The binder covered a patch on an enterococcal FeS cluster biogenesis domain-containing protein, where exposed leucine and tyrosine side chains lay among loops bearing acidic residues. No binding measurements stand behind this account; every structure and effect was predicted.

Target: MELVISEEAKDYIEKKVPSYQKVVLDFEDGDSPFKINASSCGLDVGFRLVLLQDADESKLDFSNYQSTVNTSMGEVYLKESSKLYLDDNTRLVFDPKYMRLQLKGDNSGTIANSVEIYEA

Starting binder: STEPEKLFRNQRRVLNEFKKKSEEFDGGKISDKEILKKIKEARKRARKIRKEYRKLKKIAKEEKDRLYLHLVRFLLNKLERFLDELEKELQ

The minibinder faced this patch with helices 1 and 3. Each mutant was built on, and compared with, the best design so far, called the template. All swaps were in the binder.

## K19H+H70Y

K19 in helix 1 lay against target L43 and formed a salt bridge with D44, while H70 in helix 3 hydrogen-bonded to target D29. The mutant was predicted to bind worse and had no reliable pose. Histidine is shorter than lysine and usually uncharged, and tyrosine is bulkier than histidine, so either acidic contact may have suffered.

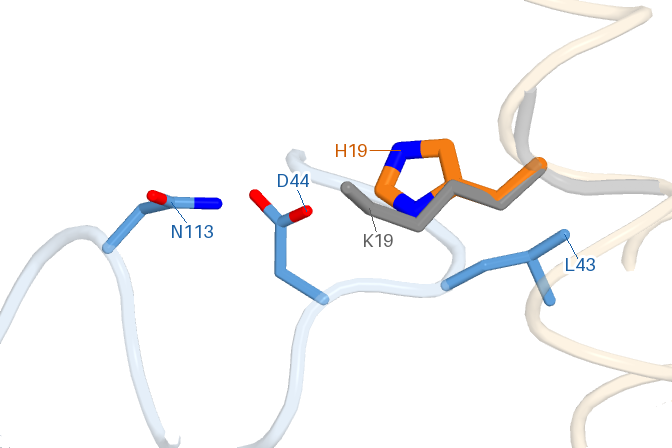
K19H near target L43, D44 and N113, overlaid on the template's pose, with the old side chain gray, the new one orange and target residues blue. In every panel, a dashed line is a polar contact in that particular model; the description keeps to bonds found in a majority of the models.

## R12F+F18I

In helix 1, R12 rested on target Y85 and F18 grazed target L43. Predicted binding was far weaker, and the binder could not be placed with confidence. Position 12 may need a flexible, charged side chain, though F18I could also have contributed.

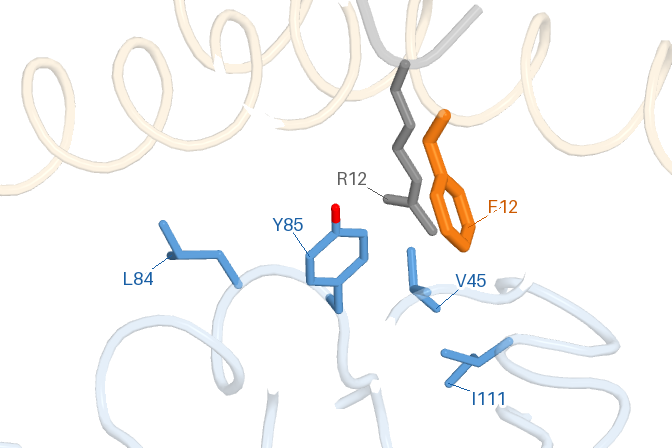
R12F with target V45, L84, Y85 and I111.

## F8W+F74N

F8 in helix 1 touched target Y85, and F74 in helix 3 covered the target's E28–G30 loop. This pair was predicted to bind far worse, with no dependable pose. Tryptophan may have crowded its site, or small, polar asparagine may have left the loop uncovered.

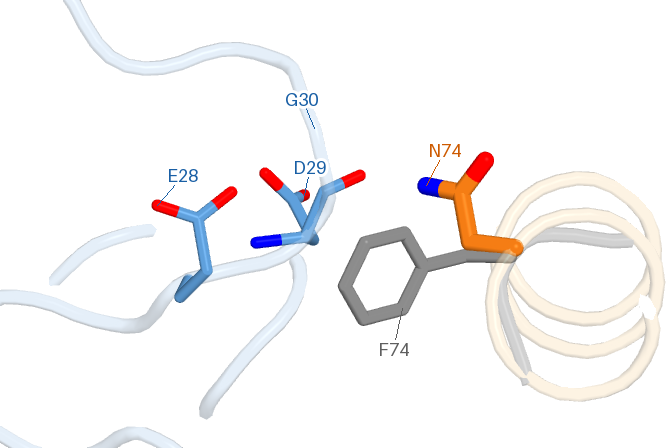
F74N overlaid on the template's pose, beside target E28, D29 and G30.

## D26E+F74M

D26 in helix 1 had no lasting target contact, whereas F74 lay along target E28–G30. Predicted binding was about the same, and the template stayed. E26 remained off the interface, and M74 met target F27 and D29. Methionine apparently supplied enough nonpolar surface in this setting.

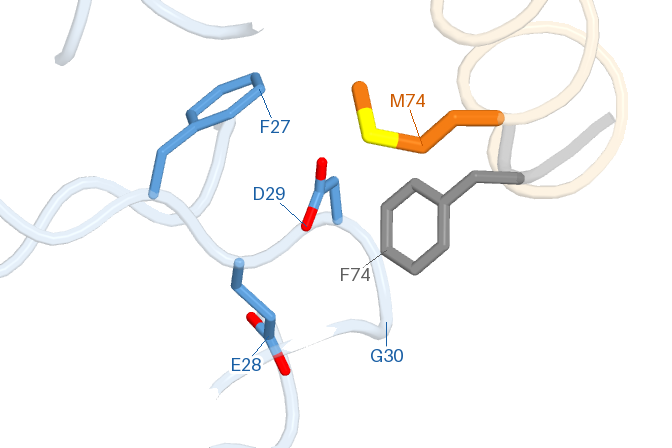
F74M with target F27, E28, D29 and G30.

## K19R+F74N

These swaps replaced the lysine paired with target D44 and the ring over target E28–G30. The mutant was predicted to bind much more weakly and lacked a trustworthy pose. Arginine kept the positive charge, and F74N had now appeared in two large setbacks, making it the likelier cause.

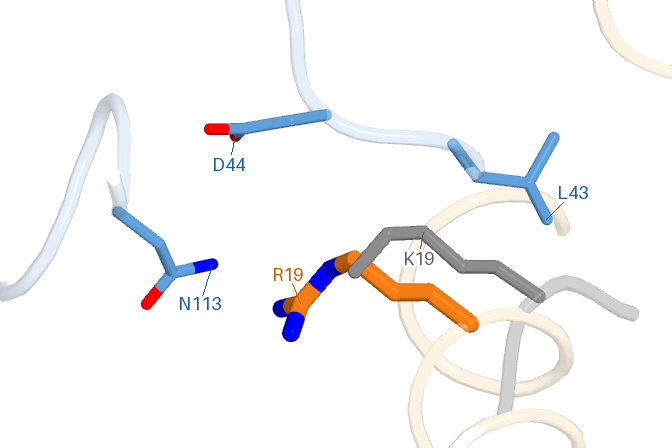
K19R near target L43, D44 and N113.

## Y68L+K78G

In helix 3, Y68 leaned on target L84, and K78 touched target L43 and hydrogen-bonded to the backbone of D44. Binding was predicted to be far worse, with the pose uncertain. Glycine removes the side chain and tends to destabilize helices, although the smaller residue at 68 may also have mattered.

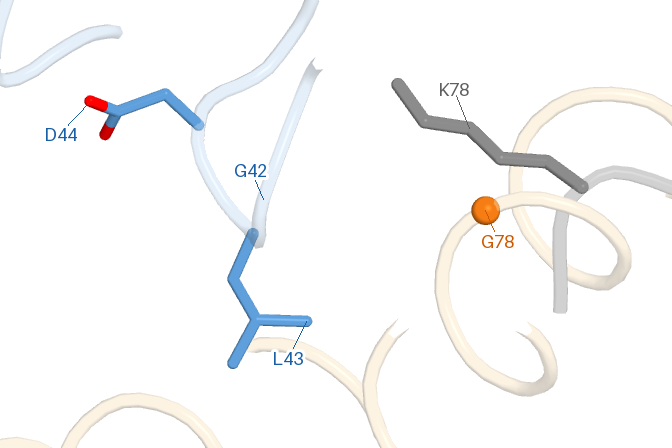
K78G beside target G42, L43 and D44.

## L15M+L67G

L15 in helix 1 sat against target L43, and L67 in helix 3 brushed target E80, S81 and L84. Predicted binding was essentially unchanged, so neither swap was kept. M15 still met L43, and G67 only skimmed L84. One medium-sized nonpolar residue probably stood in for another at 15, while L67 had little contact to lose.

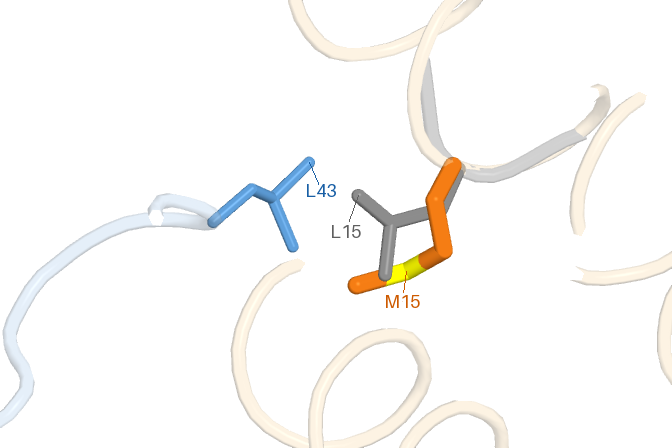
L15M at target L43, with the template overlaid on the mutant's pose.

## R12K+L15F

R12 lay on target Y85 and L15 on target L43. The mutant was predicted to bind far more tightly and became the template. K12 kept the Y85 contact, hydrogen-bonded to that residue's backbone and to target S108, and formed a salt bridge with target D87. F15 reached target V45 as well as L43. Lysine's compact charged tip probably suited this polar site, while the ring covered more hydrophobic surface, but their shares of the gain could not be separated.

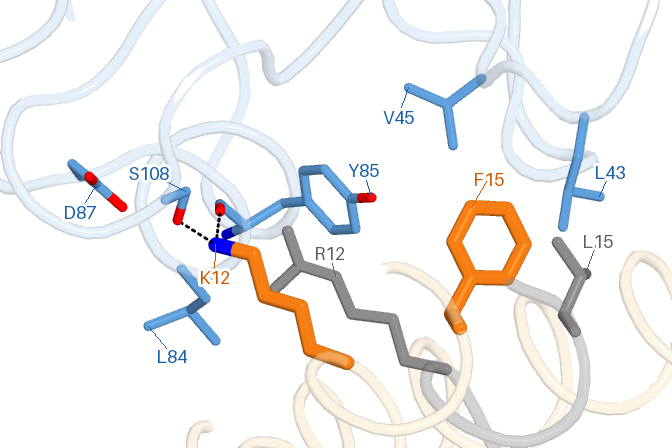
R12K+L15F among target L43, V45, L84, Y85, D87 and S108.

## K12R+L67E

K12 linked target Y85, D87 and S108, and L67 now rested on target E80 and L84. Much weaker binding was predicted, and no convincing pose emerged. Arginine may have fitted the lysine's site less well, and glutamate at 67 would have put a negative charge near E80.

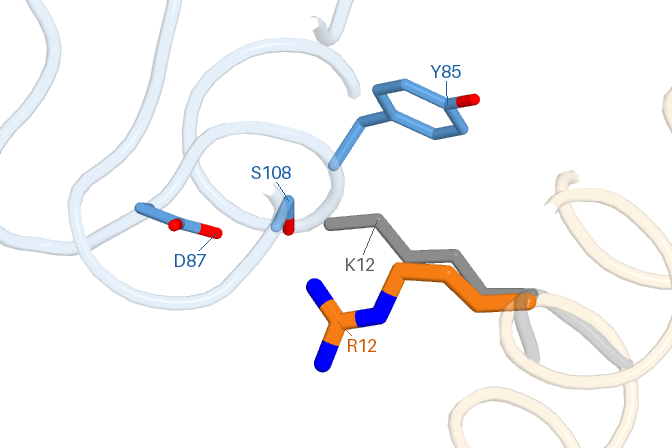
K12R overlaid on the template's pose, near target Y85, D87 and S108.

## F8A+F82A

F8 covered target L84 and Y85, while F82 in helix 3 covered target G42 and L43. The mutant was predicted to bind far worse and could not be positioned reliably. Trimming both rings to methyl groups presumably removed hydrophobic contact at both ends of the interface.

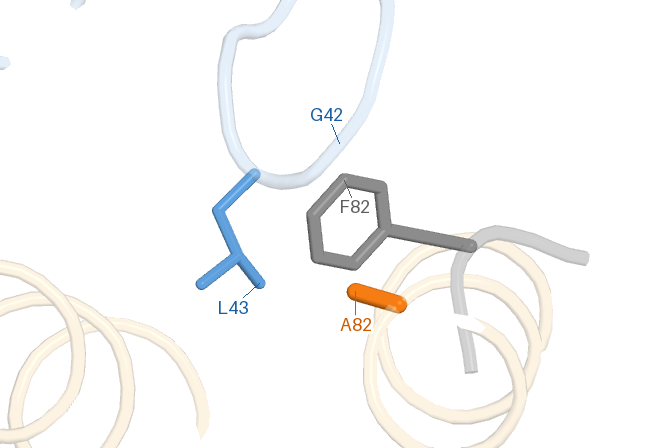
F82A beside target G42 and L43.

## F8M+K12R

F8 lay against target L84 and Y85, next to K12 and its polar bonds to target Y85, D87 and S108. Predicted binding fell steeply, leaving the pose in doubt. This second setback with K12R suggested a preference for lysine, though losing the ring at 8 could also explain it.

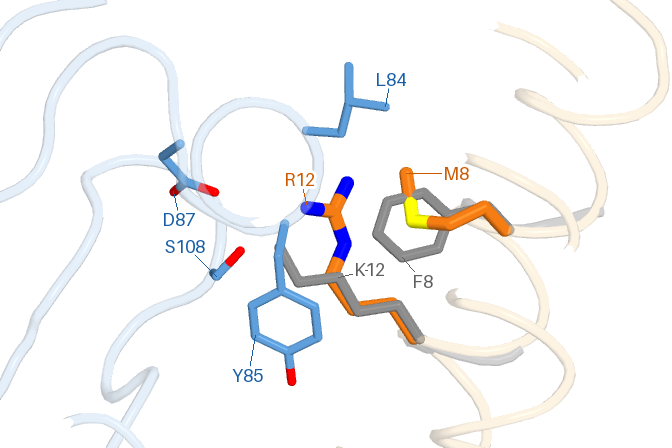
F8M+K12R overlaid on the template's pose, with target L84, Y85, D87 and S108.

## K19R+E63K

K19 touched target L43, paired with D44 and, in this template, hydrogen-bonded to N113. E63 in helix 3 had no persistent target contact. The mutant was predicted to bind better and became the template. R19 retained the L43 and D44 contacts and traded N113 for the backbone of target T110 and I111. Arginine's broad tip can donate hydrogen bonds in several directions, which may explain the gain. K63 stayed off the interface but could have helped by adding positive charge opposite an acidic target.

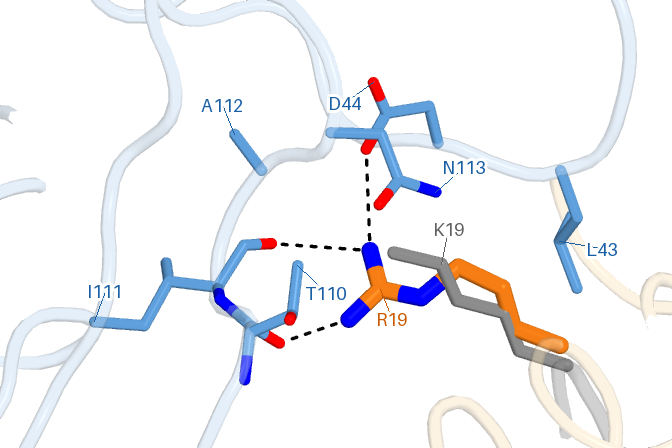
K19R with target L43, D44 and T110–N113.

## N16D+K64Y

N16 in helix 1 lightly touched target Y85, S108 and T110, and K64 in helix 3 lay on target L84. The prediction was for far weaker binding, without a credible pose. Both swaps made the binder more negative, which this acidic surface may disfavor.

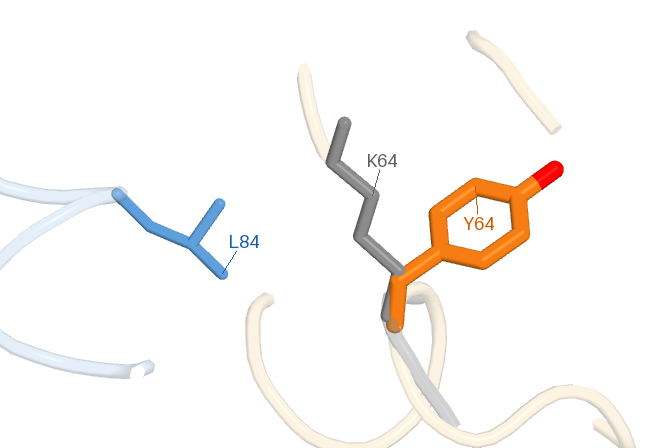
K64Y overlaid on the template's pose, next to target L84.

## E23V+F74M

E23 in helix 1 hydrogen-bonded to target N113, and F74 spanned target F27, E28 and D29. This mutant was predicted to bind far worse. V23 made no lasting contact, and M74 kept F27 and D29 but lost E28. Because F74M had been tolerated earlier, the missing N113 bond was a plausible cause, although the ring may have mattered more in this template.

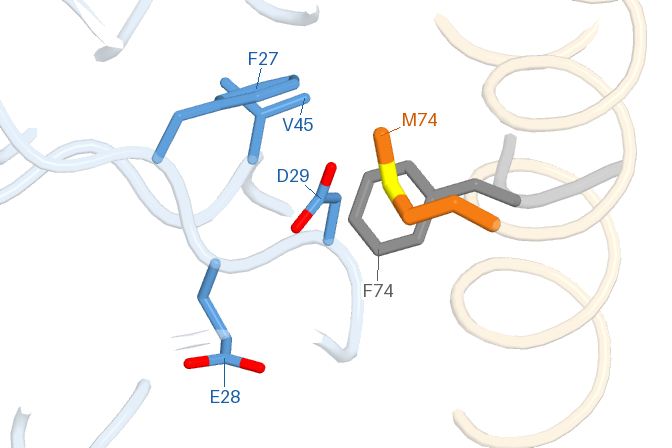
F74M with target F27, E28, D29 and V45.

## N16D+F74M

N16 skimmed target Y85, S108 and T110, while F74 lay over target F27–D29. The pair was predicted to bind much more weakly. D16 only grazed Y85, M74 again lost E28, and binder K12 lost its bonds to target D87 and the Y85 backbone. Aspartate one helical turn away may have drawn K12 from those partners, though a cost from F74M could not be excluded.

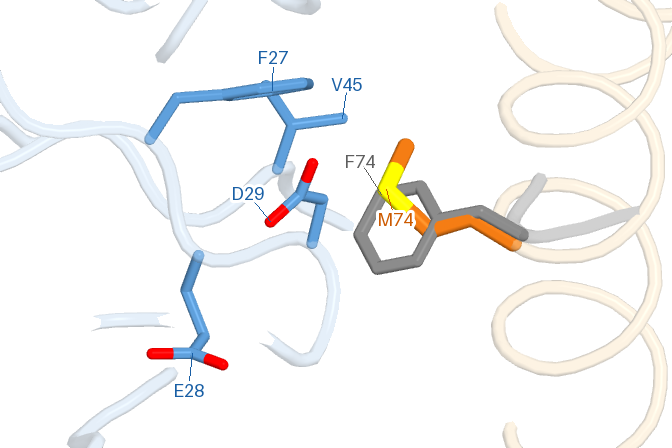
F74M near target F27, E28, D29 and V45.

## F18L+E62S

F18 made only slight contact with target L43, and E62, in a binder loop, had no steady partner on the target. The mutant was predicted to bind about as well as the template, which was retained. L18 settled against L43 and S62 stayed clear of the target. Position 18 was probably too peripheral for the closer contact to matter.

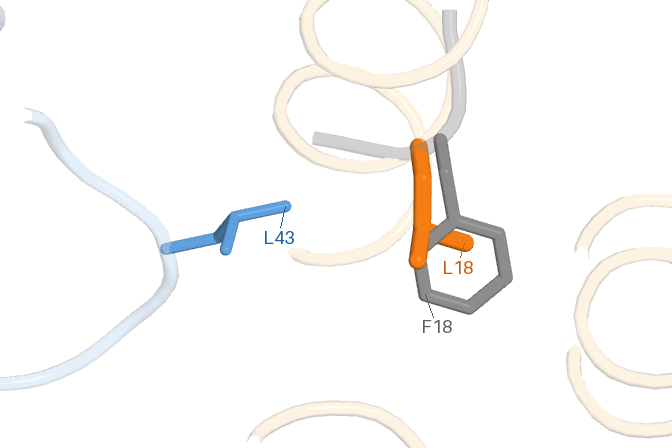
F18L next to target L43.

## What the predictions favored

The best design carried R12K+L15F+K19R+E63K and was predicted to bind far more tightly than the start, with a confidently modelled interface.

Final binder: STEPEKLFRNQKRVFNEFRKKSEEFDGGKISDKEILKKIKEARKRARKIRKEYRKLKKIAKEKKDRLYLHLVRFLLNKLERFLDELEKELQ

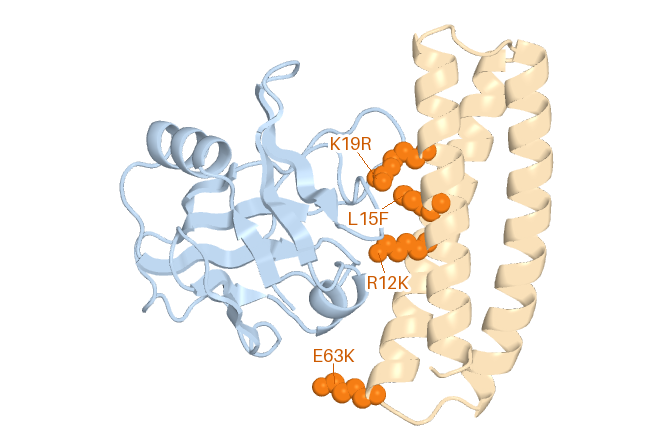
The final complex, with the target pale blue, the binder pale orange and side chains differing from the start as orange spheres.

The predictions favored large nonpolar side chains over the target's exposed hydrophobic residues: binder F8 on L84 and Y85, F15 on L43 and V45, F82 on G42 and L43, and F74 on F27–D29. Binder L67, Y68, L71 and L75 added cover on target F27, L84 and Y85.

Around these, the favored design used lysine at 12 for target D87, S108 and the Y85 backbone, and arginine at 19 for target D44 and the T110–I111 backbone. Binder E23 and H70 supplied hydrogen bonds to target N113 and D29. Positions 18, 26 and 62 appeared tolerant of the swaps tried.

The predictions argued against shrinking the rings at 8 and 82, asparagine at 74, glycine at 78, valine at 23, arginine in place of K12, and new negative charge at 16 or 67. Since every mutant carried two swaps, these single-position preferences remained inferences.